The target is a DUF1993 domain-containing protein from Pseudomonas.

Target sequence: MSVYSVTIPCFAQMLRSLSALLSKGETAALERGYDPQILLGARLAPDMHDLARQIQYACTQAQEAVQRLTLRPVSSLAPPENMAAAKELIERTLVVLESADRAQIEEGAEREIAIELPNGMAFDMTGSEYAVNWATPQFYFHLVTAYNILRNNGVPLGKADYVQHMFAYLRK

Starting minibinder sequence: GIREKYEQALAELEHLRDHEKYRPIRKSLRHFARKGLDLDGARQMINIVLRQVPPEDEDTRRHLERILQILQ

Modelled complex:
Amino acid sequence: MSVYSVTIPCFAQMLRSLSALLSKGETAALERGYDPQILLGARLAPDMHDLARQIQYACTQAQEAVQRLTLRPVSSLAPPENMAAAKELIERTLVVLESADRAQIEEGAEREIAIELPNGMAFDMTGSEYAVNWATPQFYFHLVTAYNILRNNGVPLGKADYVQHMFAYLRK
Amino acid sequence: GIREKYEQALAELEHLRDHEKYRPIRKSLRHFARKGLDLDGARQMINIVLRQVPPEDEDTRRHLERILQILQ
């Protein structure tokens, strides 16, 4: 398996699922009579990031995978303020993923990647190690957490909503 | 009645000093009151907000818990 194939299309399909999950959350809130923006402030624990930041961080991990594997500067994203902004952020991130050059991503597999945290810690890894051991678990952590925040707050979600893309593999 | 419960909940919400933070909650409670919606959606909304409150912020927790009691 290539670095491209385990990152770019995988992250894209999960971000499409995330957008659909948010739409179900919005519908559920409106049917219950409350402002869907309240869901963006929901969190699983007081010391965990809220839904808005889970969305921001999932998109950030996907965008940074493109940037780091193609040796471009990383850039920051702002947390979305409402559901429309959240879906727009996901759409912009999908454009970044869909525009990524496969050959440039694959050239990144052997390159050295440095991850510098705000607390001063720094991690050195290859692009392959970054893709498998850093980008992938970080991206899915935020994706799954977003799903769980919505589910925990009464949005009618099941596993099929999380992996809606698997129906493309349904035996004909 | 149900509208009196929403009016009591709105009055309790005014004790929370961060009016900008709680504006969407106030707007939603006014919507519930205006439409006479059942209490379940409103209670669900308040529980979403309550789970965000740090354990050490007992004042905010107390007011939100009072709102839940009002909406029973």

Nothing here is measured in a lab; every structure and outcome is a computed prediction.

The first variant is Q52S, in the binder's third helix, where Gln52 hydrogen-bonds to the backbone of target Gly41 and packs against Gly41 and Ala42. Compared with the starting design, it shows a gain in predicted affinity and becomes the running best. Ser52 keeps the hydrogen bond and now rests on target Arg43, while binder Ile25 picks up target Ile38. A shorter side chain probably fits more easily against this stretch of backbone.

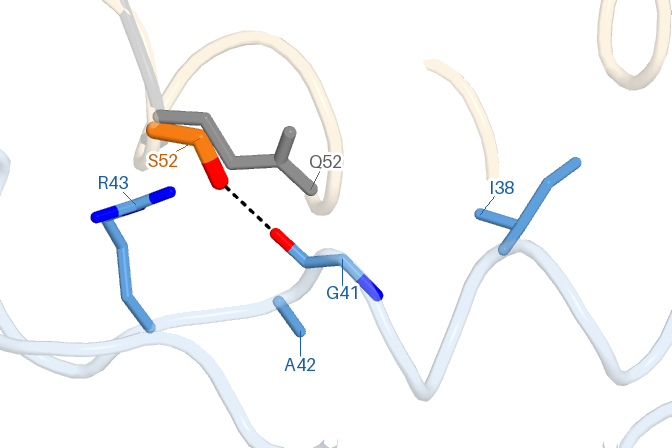
Q52S, with the old side chain in gray, the new one in orange, and target Ile38, Gly41, Ala42 and Arg43 in blue. Throughout, dashed lines are the polar contacts of just the one model drawn; the text counts only contacts that most of the models share.

Q44I, in the same helix, replaces a glutamine that lies against target Arg32 and hydrogen-bonds to it. The variant's predicted binding parallels that of the running best, so Gln44 stays. Isoleucine still contacts the arginine, suggesting that nonpolar packing can stand in for the hydrogen bond.

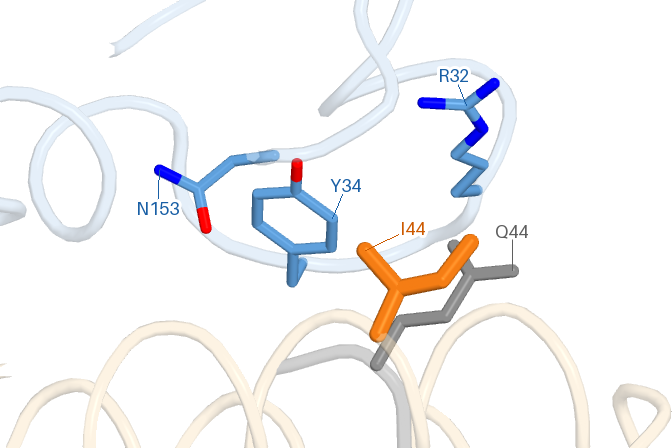
Q44I beside target Arg32, Tyr34 and Asn153.

F32N removes a second-helix ring that covers target Gly33 and Tyr34. Of the running best and this variant, neither is predicted to bind better, and Phe32 is retained. Asn32 reaches only target Gly33, and binder Ile25 loses its packing on target Ile38. The aromatic ring appears dispensable.

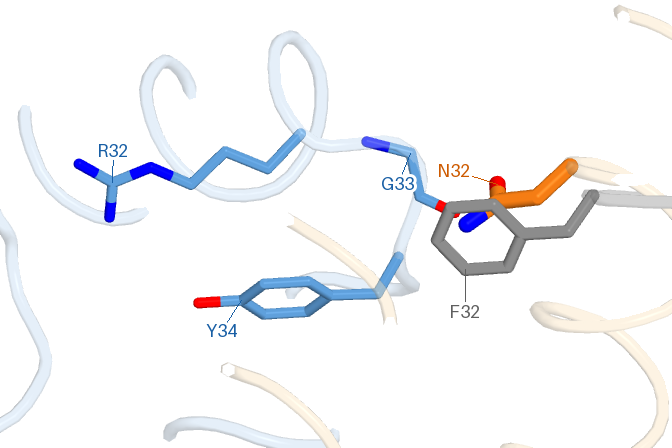
F32N with target Arg32, Gly33 and Tyr34.

S52R/P55G changes both the serine that meets target Gly41 and Arg43 and a loop proline resting on target Pro46. This variant is predicted to bind far less tightly than the running best and is dropped. It cannot be placed reliably on the target. Arginine may crowd the site, or glycine may loosen the loop, but the effects cannot be separated.

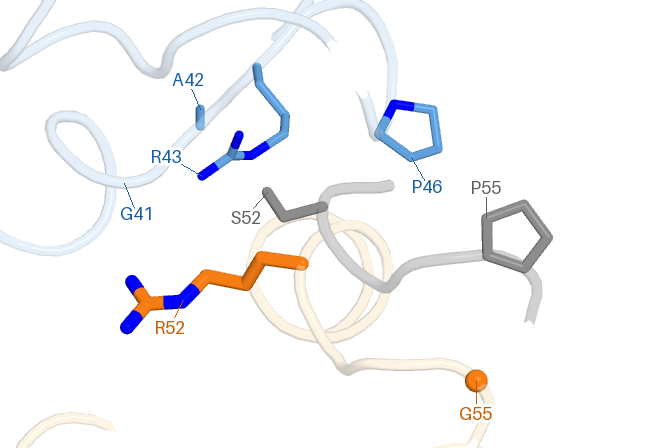
S52R/P55G with target Gly41, Ala42, Arg43 and Pro46.

L37S/S52W alters that serine again, along with a loop leucine that grazes target Gly33. Relative to the running best, it shows a large loss of predicted affinity and is set aside. No dependable bound arrangement emerges. Tryptophan could well be too bulky beside target Gly41, although losing the leucine may also matter.

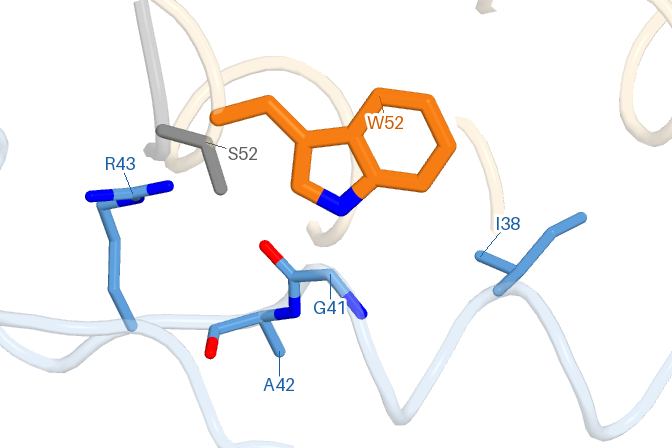
S52W with target Ile38, Gly41, Ala42 and Arg43.

I48F/S52D pairs another replacement of the serine with one at binder Ile48, which sits on the third helix among target Tyr34, Ile38, Ala42 and Asn153. In predicted binding it greatly underperforms the running best, which stands. Its contacts are too uncertain to read. The ring may overfill the space that isoleucine occupies, or aspartate may bring a charge too near the target's backbone carbonyls.

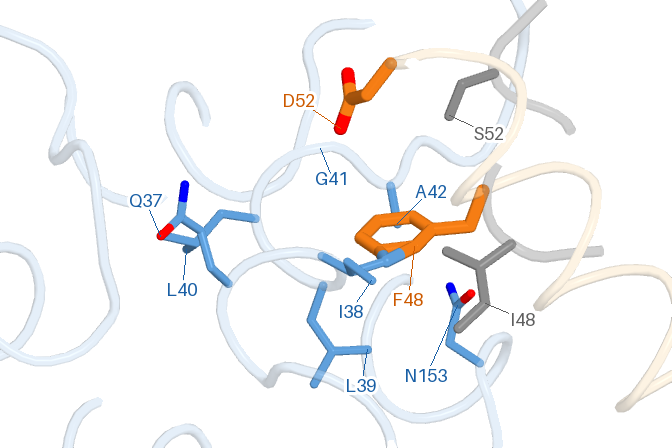
I48F/S52D with target residues including Ile38, Gly41, Ala42 and Asn153.

P24L replaces a second-helix proline lying against target Gln37 and Ile38. Of the running best and this variant, the better predicted binder is the variant, and it is carried forward. Leu24 touches the same two residues, while binder Ile25 eases off target Ile38, so the contacts alone do not explain the gain. Leucine may offer a better nonpolar fit or a steadier helix.

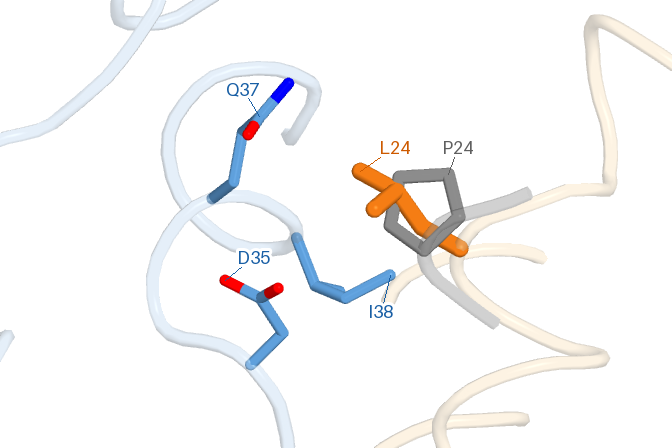
P24L beside target Asp35, Gln37 and Ile38.

I25V/F32M changes two second-helix residues: Ile25, which skims target Ile38, and Phe32, here packed against target Arg32, Gly33 and Tyr34. The variant is predicted to bind far more tightly than the running best, and both substitutions are kept. Val25 remains marginal to the interface, and Met32 lies over target Gly33 and Tyr34. Flexible methionine might follow that surface better, or valine might help the helix settle, but neither is tested alone.

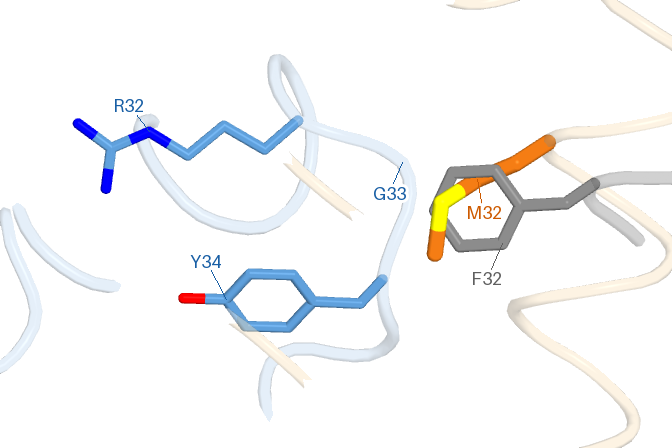
F32M with target Arg32, Gly33 and Tyr34.

M32E/Q44E puts glutamates in place of that methionine, on target Gly33 and Tyr34, and the glutamine bonded to target Arg32. Against the running best, it shows a large drop in computed affinity and is discarded. There is no trustworthy complex to inspect. Burying a carboxylate against the tyrosine could be costly, though either substitution may contribute.

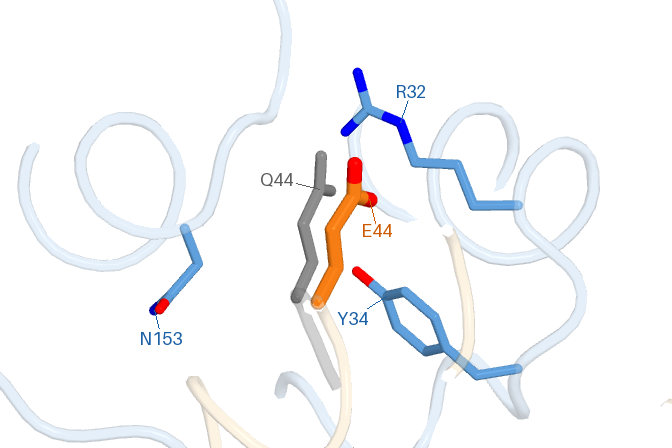
Q44E with target Arg32, Tyr34 and Asn153.

M45Y exchanges a third-helix methionine nestled against target Tyr34 and Ile38. The variant's modelled binding falls far short of the running best, so Met45 stays. Its position on the target is unresolved, but here a single substitution is responsible. A rigid ring with a polar tip probably cannot fit where methionine does.

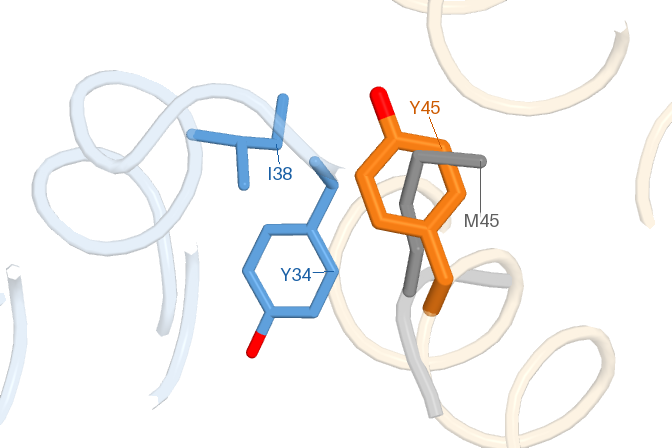
M45Y beside target Tyr34 and Ile38.

H31L replaces a second-helix histidine that sits on target Gly33. Between this variant and the running best, the prediction favors the running best, and His31 remains. Leu31 makes only glancing contact with the glycine. A flat ring may cover that exposed backbone better than a branched side chain can.

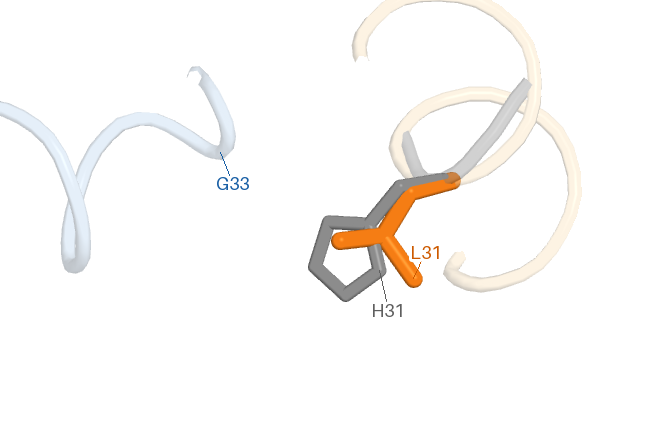
H31L beside target Gly33.

S52N lengthens the serine that bonds to the backbone of target Gly41 and leans on Arg43. This variant is expected to bind about as tightly as the running best and is not adopted. Asn52 hydrogen-bonds to both residues, and binder Gln44 gains bonds to target Tyr34 and the Asn153 backbone. However, binder Ile48, Arg51 and Pro55 lose their respective contacts with target Tyr34, Asn153 and Pro46, so the gains and losses plausibly cancel.

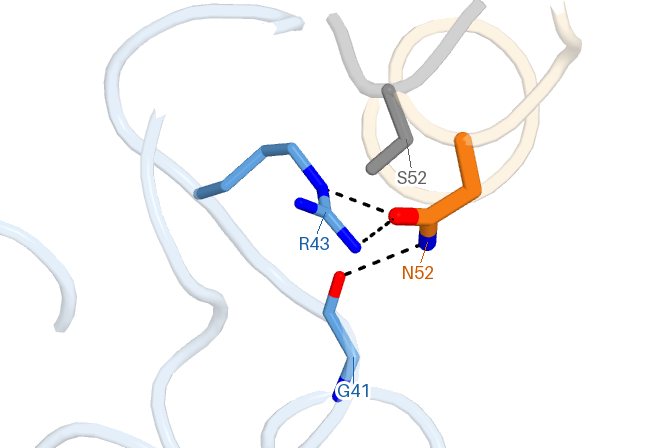
S52N with target Gly41 and Arg43.

G41F/Q44E changes a third-helix glycine that brushes target Arg32 and Tyr34, together with the glutamine bonded to that arginine. Compared with the running best, it loses predicted affinity and is left behind. Binder Phe41 packs against target Arg32 and Glu44 forms a salt bridge with it, while binder Leu24 loses a contact with target Asp35. The new interactions may shift the binder unfavorably, but neither substitution can be singled out.

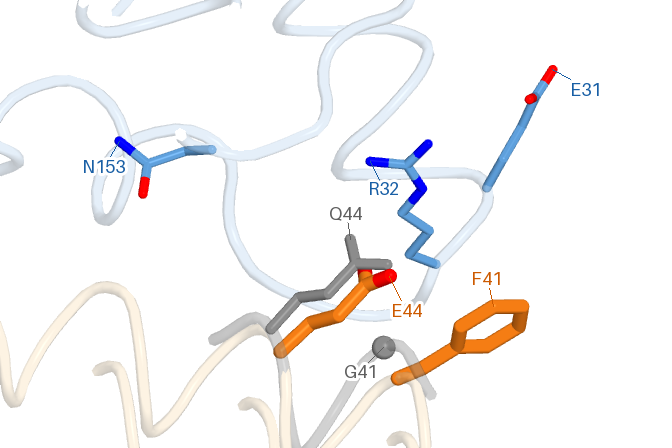
G41F/Q44E with target Glu31, Arg32 and Asn153.

Q44I/S52A removes two hydrogen-bonding side chains, one engaging target Arg32 and the other the backbone of target Gly41. In predicted binding the variant outperforms the running best and takes its place. Ile44 packs against target Arg32 and Ala52 against target Arg43, with neither bond retained. Since Q44I alone was neutral, alanine is the likelier contributor, though that comparison used an earlier background and the two may cooperate.

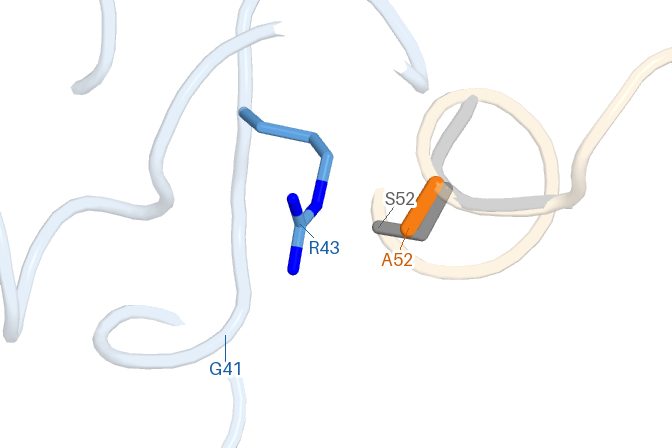
S52A with target Gly41 and Arg43.

L37K replaces the loop leucine at the fringe of target Arg32 and Gly33. Of this variant and the running best, neither is the better predicted binder, so Leu37 stays. Lys37 packs against both residues and hydrogen-bonds to the backbone of target Glu31, but binder Met32 loses target Tyr34. That loss may offset the added contacts at the rim.

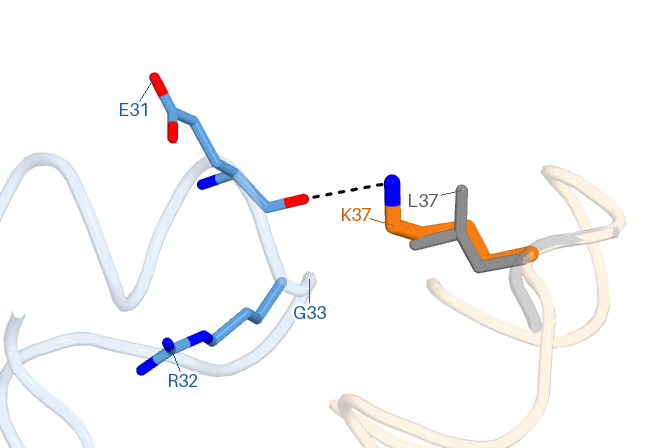
L37K with target Glu31, Arg32 and Gly33.

The best design overall carries P24L/I25V/F32M/Q44I/Q52A. It has a confidently modelled interface and is predicted to bind far better than the start.

Final sequence: GIREKYEQALAELEHLRDHEKYRLVRKSLRHMARKGLDLDGARIMINIVLRAVPPEDEDTRRHLERILQILQ

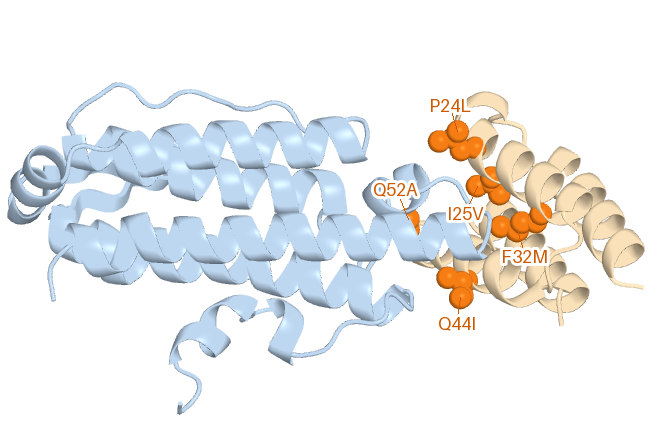
The final complex, with the target in pale blue, the binder in pale orange and the side chains that differ from the start as orange spheres.

The predictions favor a binder that lays two helices over target Tyr34 and Ile38 with mostly aliphatic side chains. On the binder, that means leucine at 24, methionine at 45, isoleucine at 48, and methionine at 32 together with valine at 25. Binder His31 suits target Gly33 better than leucine does, and position 44 accepts glutamine or isoleucine against target Arg32. Binder position 52 does best with a compact, uncharged side chain: serine or asparagine serves, and alanine paired with Ile44 does better. Binder Ser28 and Arg51 hydrogen-bond to the target's Asp35 backbone and Asn153, and binder Pro55 rests on target Pro46, though none of the three is tested on its own.

The predictions argue against tyrosine at binder position 45 and leucine at 31. On the less certain evidence of paired substitutions, they also disfavor bulky or charged residues at 52, phenylalanine at 41 or 48, and glutamate at 32 or 44. Across these variants, a comfortable fit seems to count for more in predicted binding than an added hydrogen bond or salt bridge.